How do you grip a protein surface where greasy side chains sit right beside charged ones? A binder has to cover the nonpolar patches while giving nearby polar groups something in exchange for the water they lose. That is the problem posed by the AlpA family phage regulatory protein from Turicimonas muris, approached here with a 93-residue helical minibinder. All structures and binding effects below are computed predictions, not experimental findings.

The target sequence: MYAQEPNLKQIRLKRVAEKLGCSVQRVYELMEEDKEFPIPTRYTARWVSFFECEIDAYIIKKAARTTGESIESLTERLLKASVFCYEYNKRVNKIKPAEVA

The starting binder: NGLEEKEKRIARRVLASVLKRKESAAKRSGEYDKEAERAFGILETMAADPDSSAESILKRINSIIKKYSPETAKMLRKIKKSFISEYKAAASQ

Modelled complex:
Amino acid sequence: MYAQEPNLKQIRLKRVAEKLGCSVQRVYELMEEDKEFPIPTRYTARWVSFFECEIDAYIIKKAARTTGESIESLTERLLKASVFCYEYNKRVNKIKPAEVA
Amino acid sequence: NGLEEKEKRIARRVLASVLKRKESAAKRSGEYDKEAERAFGILETMAADPDSSAESILKRINSIIKKYSPETAKMLRKIKKSFISEYKAAASQ
């Protein structure tokens, strides 16, 4: 149901740093030092962005190594938590139109 | 400031130009493995980053030269040489 189509959302360097919770300088260090870090898409000479899904996958891979979980198990756990928080927030914060399933 | 921002724009423009030429040449010569692709990716990101300066660009090139394979480092030394030369020429206009 969820990832039936690839998520093509592009994010730029500052948003990458924000998503990782680190400085832009640290992102450059990761790109340089970690072969698993995503390589960006280059549209024009000065238009470069990253697929958000590749950044998210990088985060999941690193988290899985930390906990010893399989990537599949960790992804399922995080997805369940995300769905729970989405539904909880809709019920607690305000009345919203019928939610998507 | 305004002068510093102009110098940064020149540096990014020159870097992008050098990278385009050198990446094409590396692909044609068969010198474009995964490590090279990563190095180009890093430097292209700097070329798109409004905070990049000639100084930060050179510092990053030197860091990659130090950490990457001899083949990649050799290619980056050529990029560095071209960047310095072309940046100086552009900044003097």

Each mutant makes a pair of edits to the binder and is compared with the running best, initially the starting design.

Take E7→I and A47→S. E7, on helix 1, has no lasting target contact, and A47, on helix 2, grazes target R46. Does this mutant bind more tightly? No, it is predicted to bind less tightly. It has no dependable bound pose, and such sparse contacts do not explain the loss.

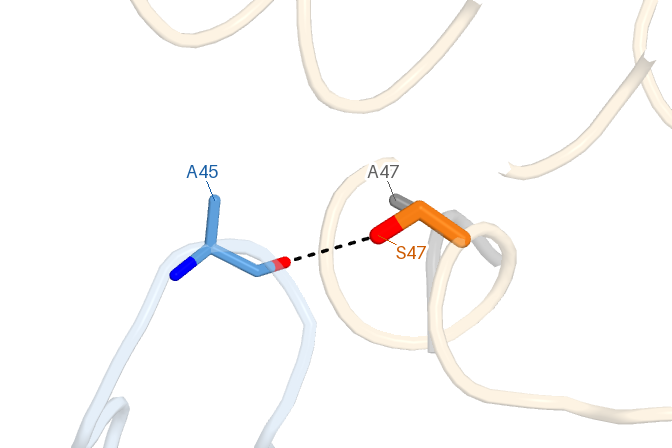
A47→S near target A45, with the old side chain in gray, the new one in orange and the target in blue. In every panel, a dashed line is a polar contact in that particular model; some don't hold up in repeat predictions, and the text doesn't count them.

I10→L changes a helix 1 residue with no regular target partner. R60→F replaces a helix 3 arginine that lies against target Y28 and forms a salt bridge with target E32. Do they reduce binding? Yes, predicted binding falls sharply, and the docking becomes uncertain. Phenylalanine cannot pair with a carboxylate, a plausible cause, though I10→L may contribute.

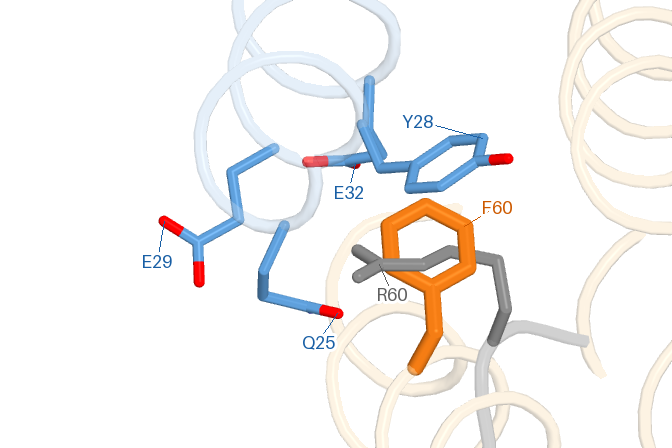
R60→F with target Q25, Y28, E29 and E32.

A47→P alters the alanine near target R46, while Y68→D removes a loop tyrosine that rests on target E32 and hydrogen-bonds to its backbone. Would this mutant be preferred? No, the running best is expected to bind far better. No clear pose emerges. Proline could disrupt helix 2, and aspartate could repel target E32.

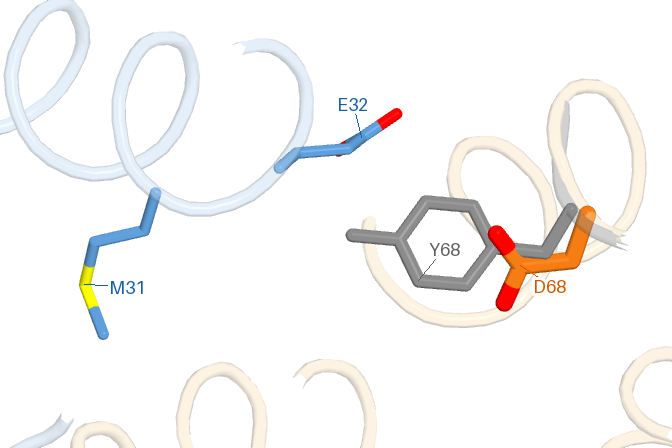
Y68→D, overlaid on the earlier pose, with target M31 and E32.

Y32→F and D49→N are conservative loop edits. Binder Y32 brushes target R42, while D49 touches target L13 and hydrogen-bonds to target Y28. Is binding tighter? No, it is modelled as much weaker, with no reliable placement. A neutral amide may accept the tyrosine's hydrogen bond less well than a carboxylate does, but the edits cannot be separated.

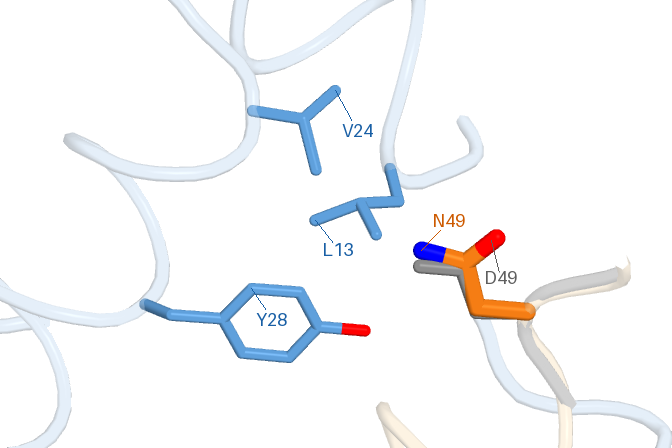
D49→N, overlaid on the earlier pose, with target L13, V24 and Y28.

E44→R reverses a helix 2 charge lying against target R42, and R60→L replaces the partner of target Y28 and E32. Does binding suffer? Yes, the predicted loss is large and the pose unresolved. This mutant probably both sets two arginines together and forfeits a salt bridge.

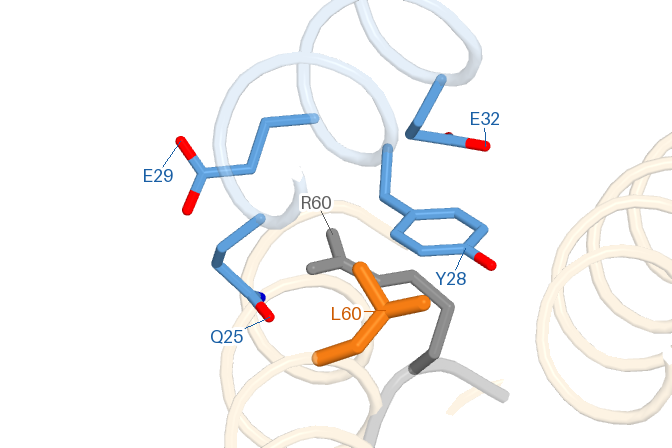
R60→L with target Q25, Y28, E29 and E32.

Now R60→L accompanies E23→D, which shortens a helix 1 glutamate salt-bridged to target R42. Is this pairing preferable to the running best? No, its computed binding is far worse, again without a trustworthy pose. Leucine's inability to pair with target E32 is a suspect common to both R60→L mutants.

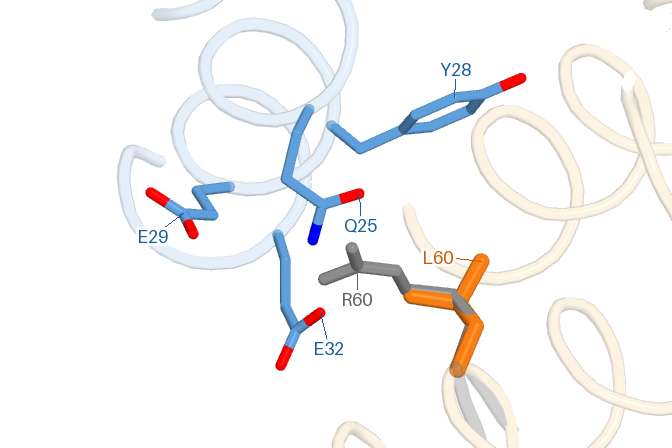
R60→L, overlaid on the earlier pose, with target Q25, Y28, E29 and E32.

Binder R38, on helix 2, hydrogen-bonds to the backbone of target M31, K35 and F37 and leans on target K35 and I39. Binder S63, on helix 3, hydrogen-bonds to target E32. Do R38→Y and S63→R tighten binding? No, the prediction is much weaker binding with no settled arrangement. Tyrosine likely cannot serve several backbone carbonyls as arginine does, and added bulk at position 63 may also hurt.

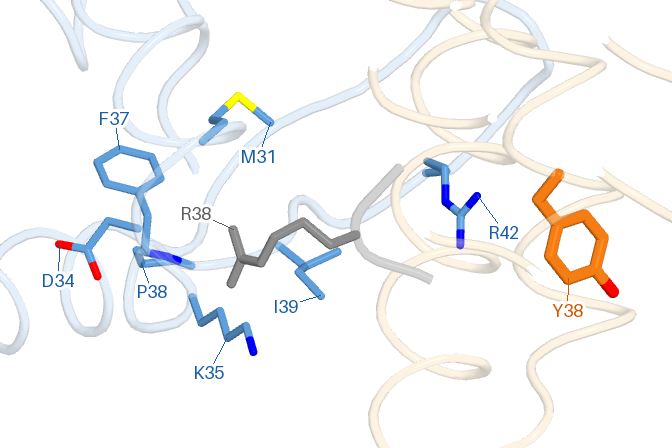
R38→Y, overlaid on the earlier pose, with target M31, D34, K35, F37, P38, I39 and R42.

R9→L changes a helix 1 residue without a stable target contact, and R60→T shortens the side chain reaching target Y28 and E32. Do they weaken binding? Yes, severely in the model, which cannot place the binder with confidence. Threonine lacks arginine's reach and charge and is a poorer helix former, any of which could matter.

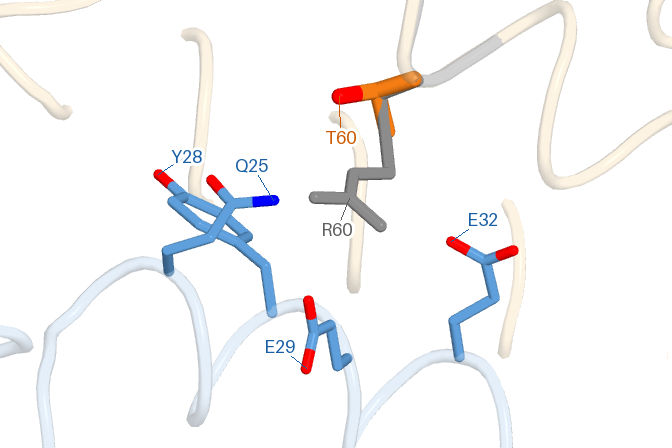
R60→T, overlaid on the earlier pose, with target Q25, Y28, E29 and E32.

A16→G trims a helix 1 alanine that skims target A45 and R46, and D49→S changes the partner of target L13 and Y28. Would this mutant be favored? No, the running best is predicted to bind far better. The pose is uncertain. Serine, like asparagine, removes the charge at position 49, although glycine could also loosen helix 1.

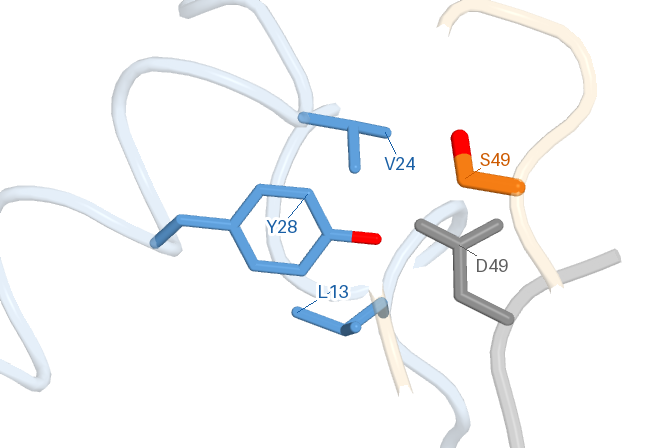
D49→S with target L13, V24 and Y28.

Binder I64, on helix 3, and Y68 both rest on target E32, with Y68 also bonding to its backbone. Do I64→L and Y68→M give tighter binding? No, predicted binding is about the same, so the starting design stays. L64 keeps the packing, while M68 has no persistent contact. The tyrosine's hydrogen bond therefore looks dispensable, at least alongside L64.

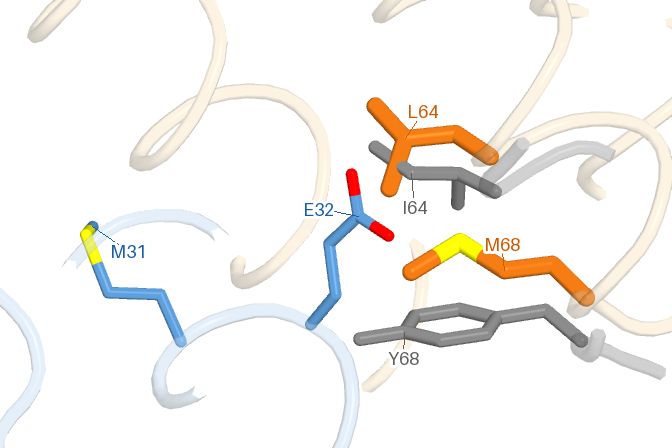
I64→L and Y68→M with target M31 and E32.

On helix 1, E23→G removes the glutamate bridged to target R42, and S24→A changes a serine with no regular target partner. Do they reduce binding? No, they are predicted to increase it, and this mutant becomes the running best. Neither new residue holds a target contact, so the contacts do not explain the gain. Alanine may steady the helix, or target R42 may be freed for binder E44, with which it now forms a salt bridge.

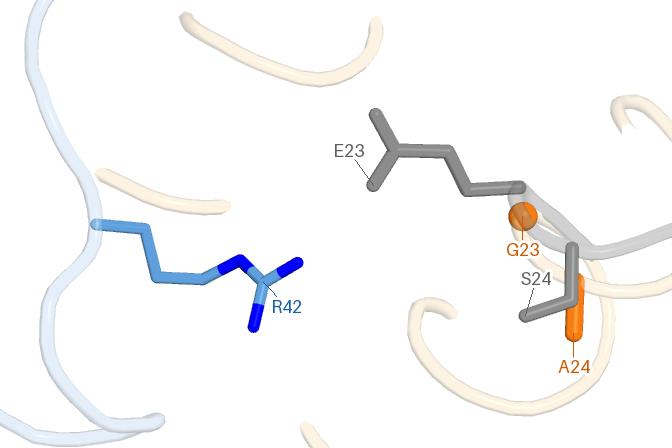
E23→G and S24→A with target R42.

E44→D shortens that partner of target R42, while S63→A removes the hydroxyl bonded to target E32. Would this mutant be preferred? No, the running best is expected to bind better. D44 keeps its packing and salt bridge, but A63 hardly reaches target E32, and binder I64 loses its contact there too. A looser hold on that glutamate is the likelier explanation, though neither edit is tested alone.

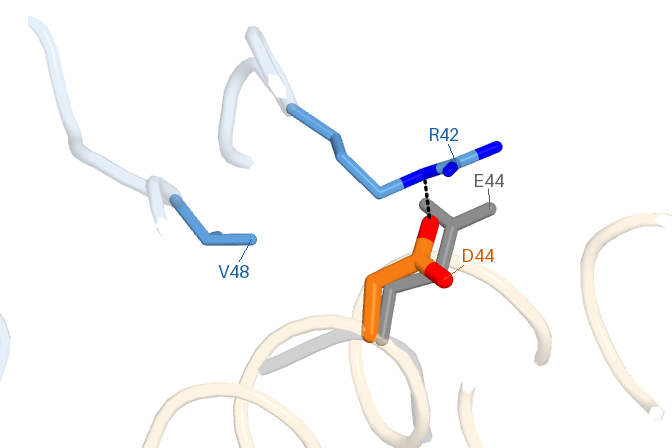
E44→D with target R42 and V48.

On helix 2, E37→Q neutralizes a glutamate lying against target I39, and A47→S changes an alanine now grazing target A45. Does this mutant bind more tightly? Yes, according to the prediction, and both edits carry forward. Q37 only brushes target I39, and S47 remains marginal. A neutral amide may be easier to accommodate beside a hydrophobic residue, but no new contact accounts for the gain.

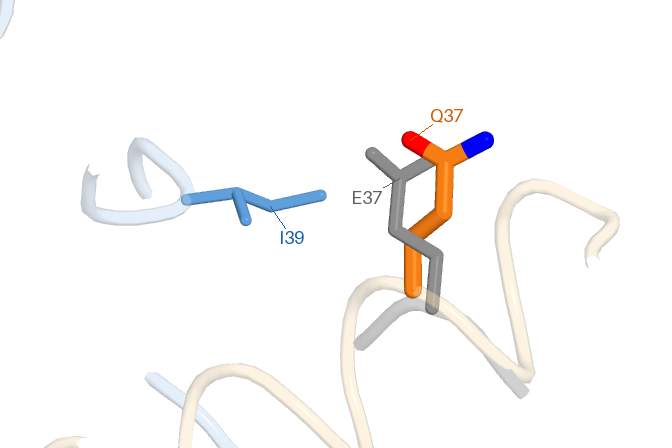
E37→Q with target I39.

G41→V adds bulk where helix 2 skims target M31 and P40, and R60→N replaces the arginine on target Y28 and E32. Does binding drop? Yes, the computed drop is large. V41 presses on target P40, but N60 scarcely reaches either partner. Binder R38 loses its bond to the target K35 backbone and its packing on target I39, and binder T45 leaves target L13. Valine may wedge the helix away, compounding the lost salt bridge.

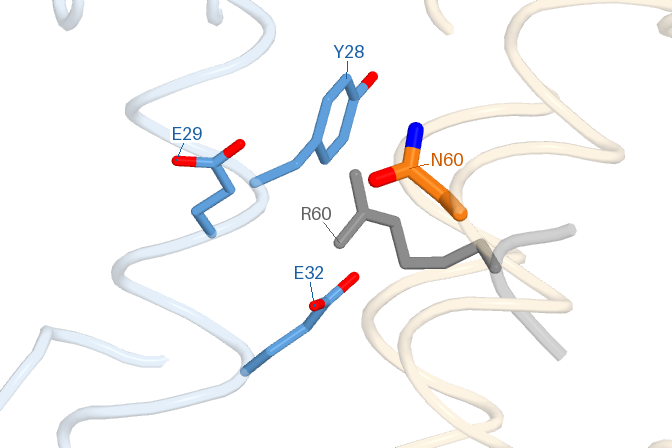
R60→N with target Y28, E29 and E32.

G41→A adds just a methyl group near target M31 and P40, while S47→A restores the alanine beside target A45. Would this mutant be preferred? Yes, it is predicted to bind better and becomes the running best. A41 lightly touches target M31, I39 and P40, and A47 still grazes target A45. Binder T45 gains packing on target V48, and binder D51 gains a salt bridge with target K14. The alanines may stabilize helix 2 and help it seat.

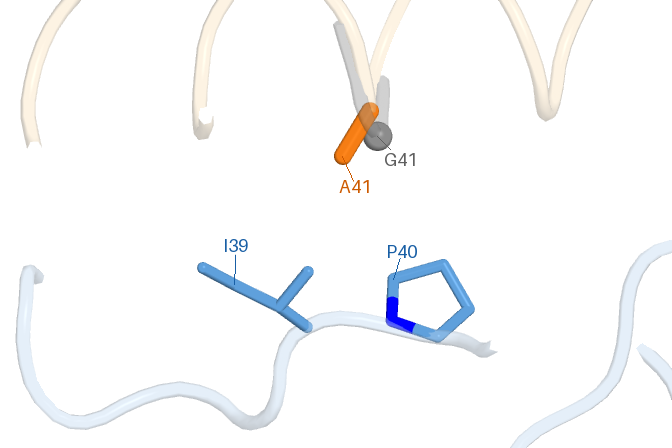
G41→A with target I39 and P40.

S52→W enlarges a loop residue that just reaches target Y28. K67→H replaces a helix 3 lysine that lies on target E32 and forms salt bridges with target E32 and E33. Is binding tighter? No, it is predicted to be much weaker. W52 covers target V24 and Y28 and hydrogen-bonds to the latter, while H67 and the binder's I64 backbone hydrogen-bond to target E32. Yet the lysine's salt bridges vanish, and binder D49 loses target L13. The new contacts apparently cannot repay those losses.

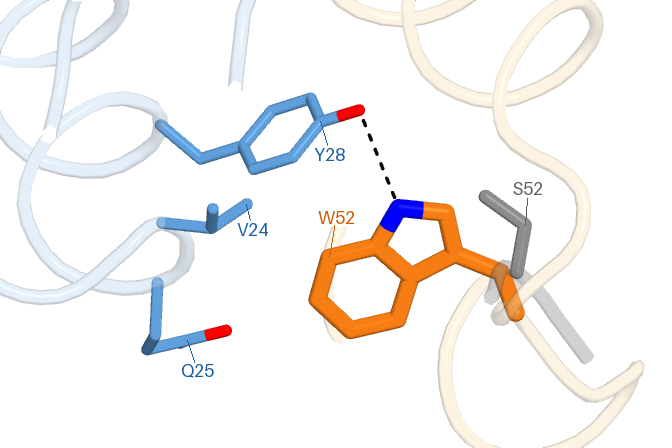
S52→W with target V24, Q25 and Y28.

The overall best design carries E23→G, S24→A, E37→Q and G41→A. It has a confidently modelled interface and is predicted to bind far better than the start.

Its sequence: NGLEEKEKRIARRVLASVLKRKGAAAKRSGEYDKEAQRAFAILETMAADPDSSAESILKRINSIIKKYSPETAKMLRKIKKSFISEYKAAASQ

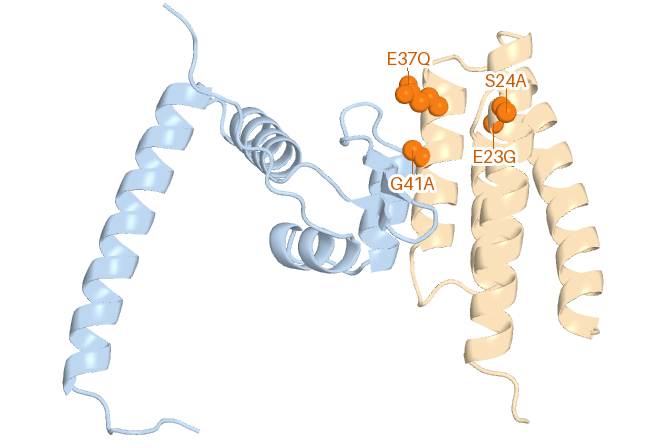
The final complex, with the target in pale blue, the binder in pale orange and side chains that differ from the start as orange spheres.

So what does this target want? The predictions favor long, positive side chains at binder positions 60 and 67, facing target E32 and E33, with a small hydrogen-bonding residue at 63 and an aliphatic one at 64. They also favor arginine at 38 for the target's backbone carbonyls, aspartate at 49 for target Y28, and acids at 44 and 51 for target R42 and K14. Binder I42, T45, M46 and A48 supply packing around target L13, Y28, M31 and V48, though they are never varied.

Because the edits come in pairs, individual preferences remain inferences. The better predicted binders have small residues at 23 and 24, glutamine at 37 and alanine at 41. The predictions argue against removing the charge at 38, 49, 60 or 67, placing like charges opposite target E32 or R42, and putting proline at 47 or a branched side chain at 41.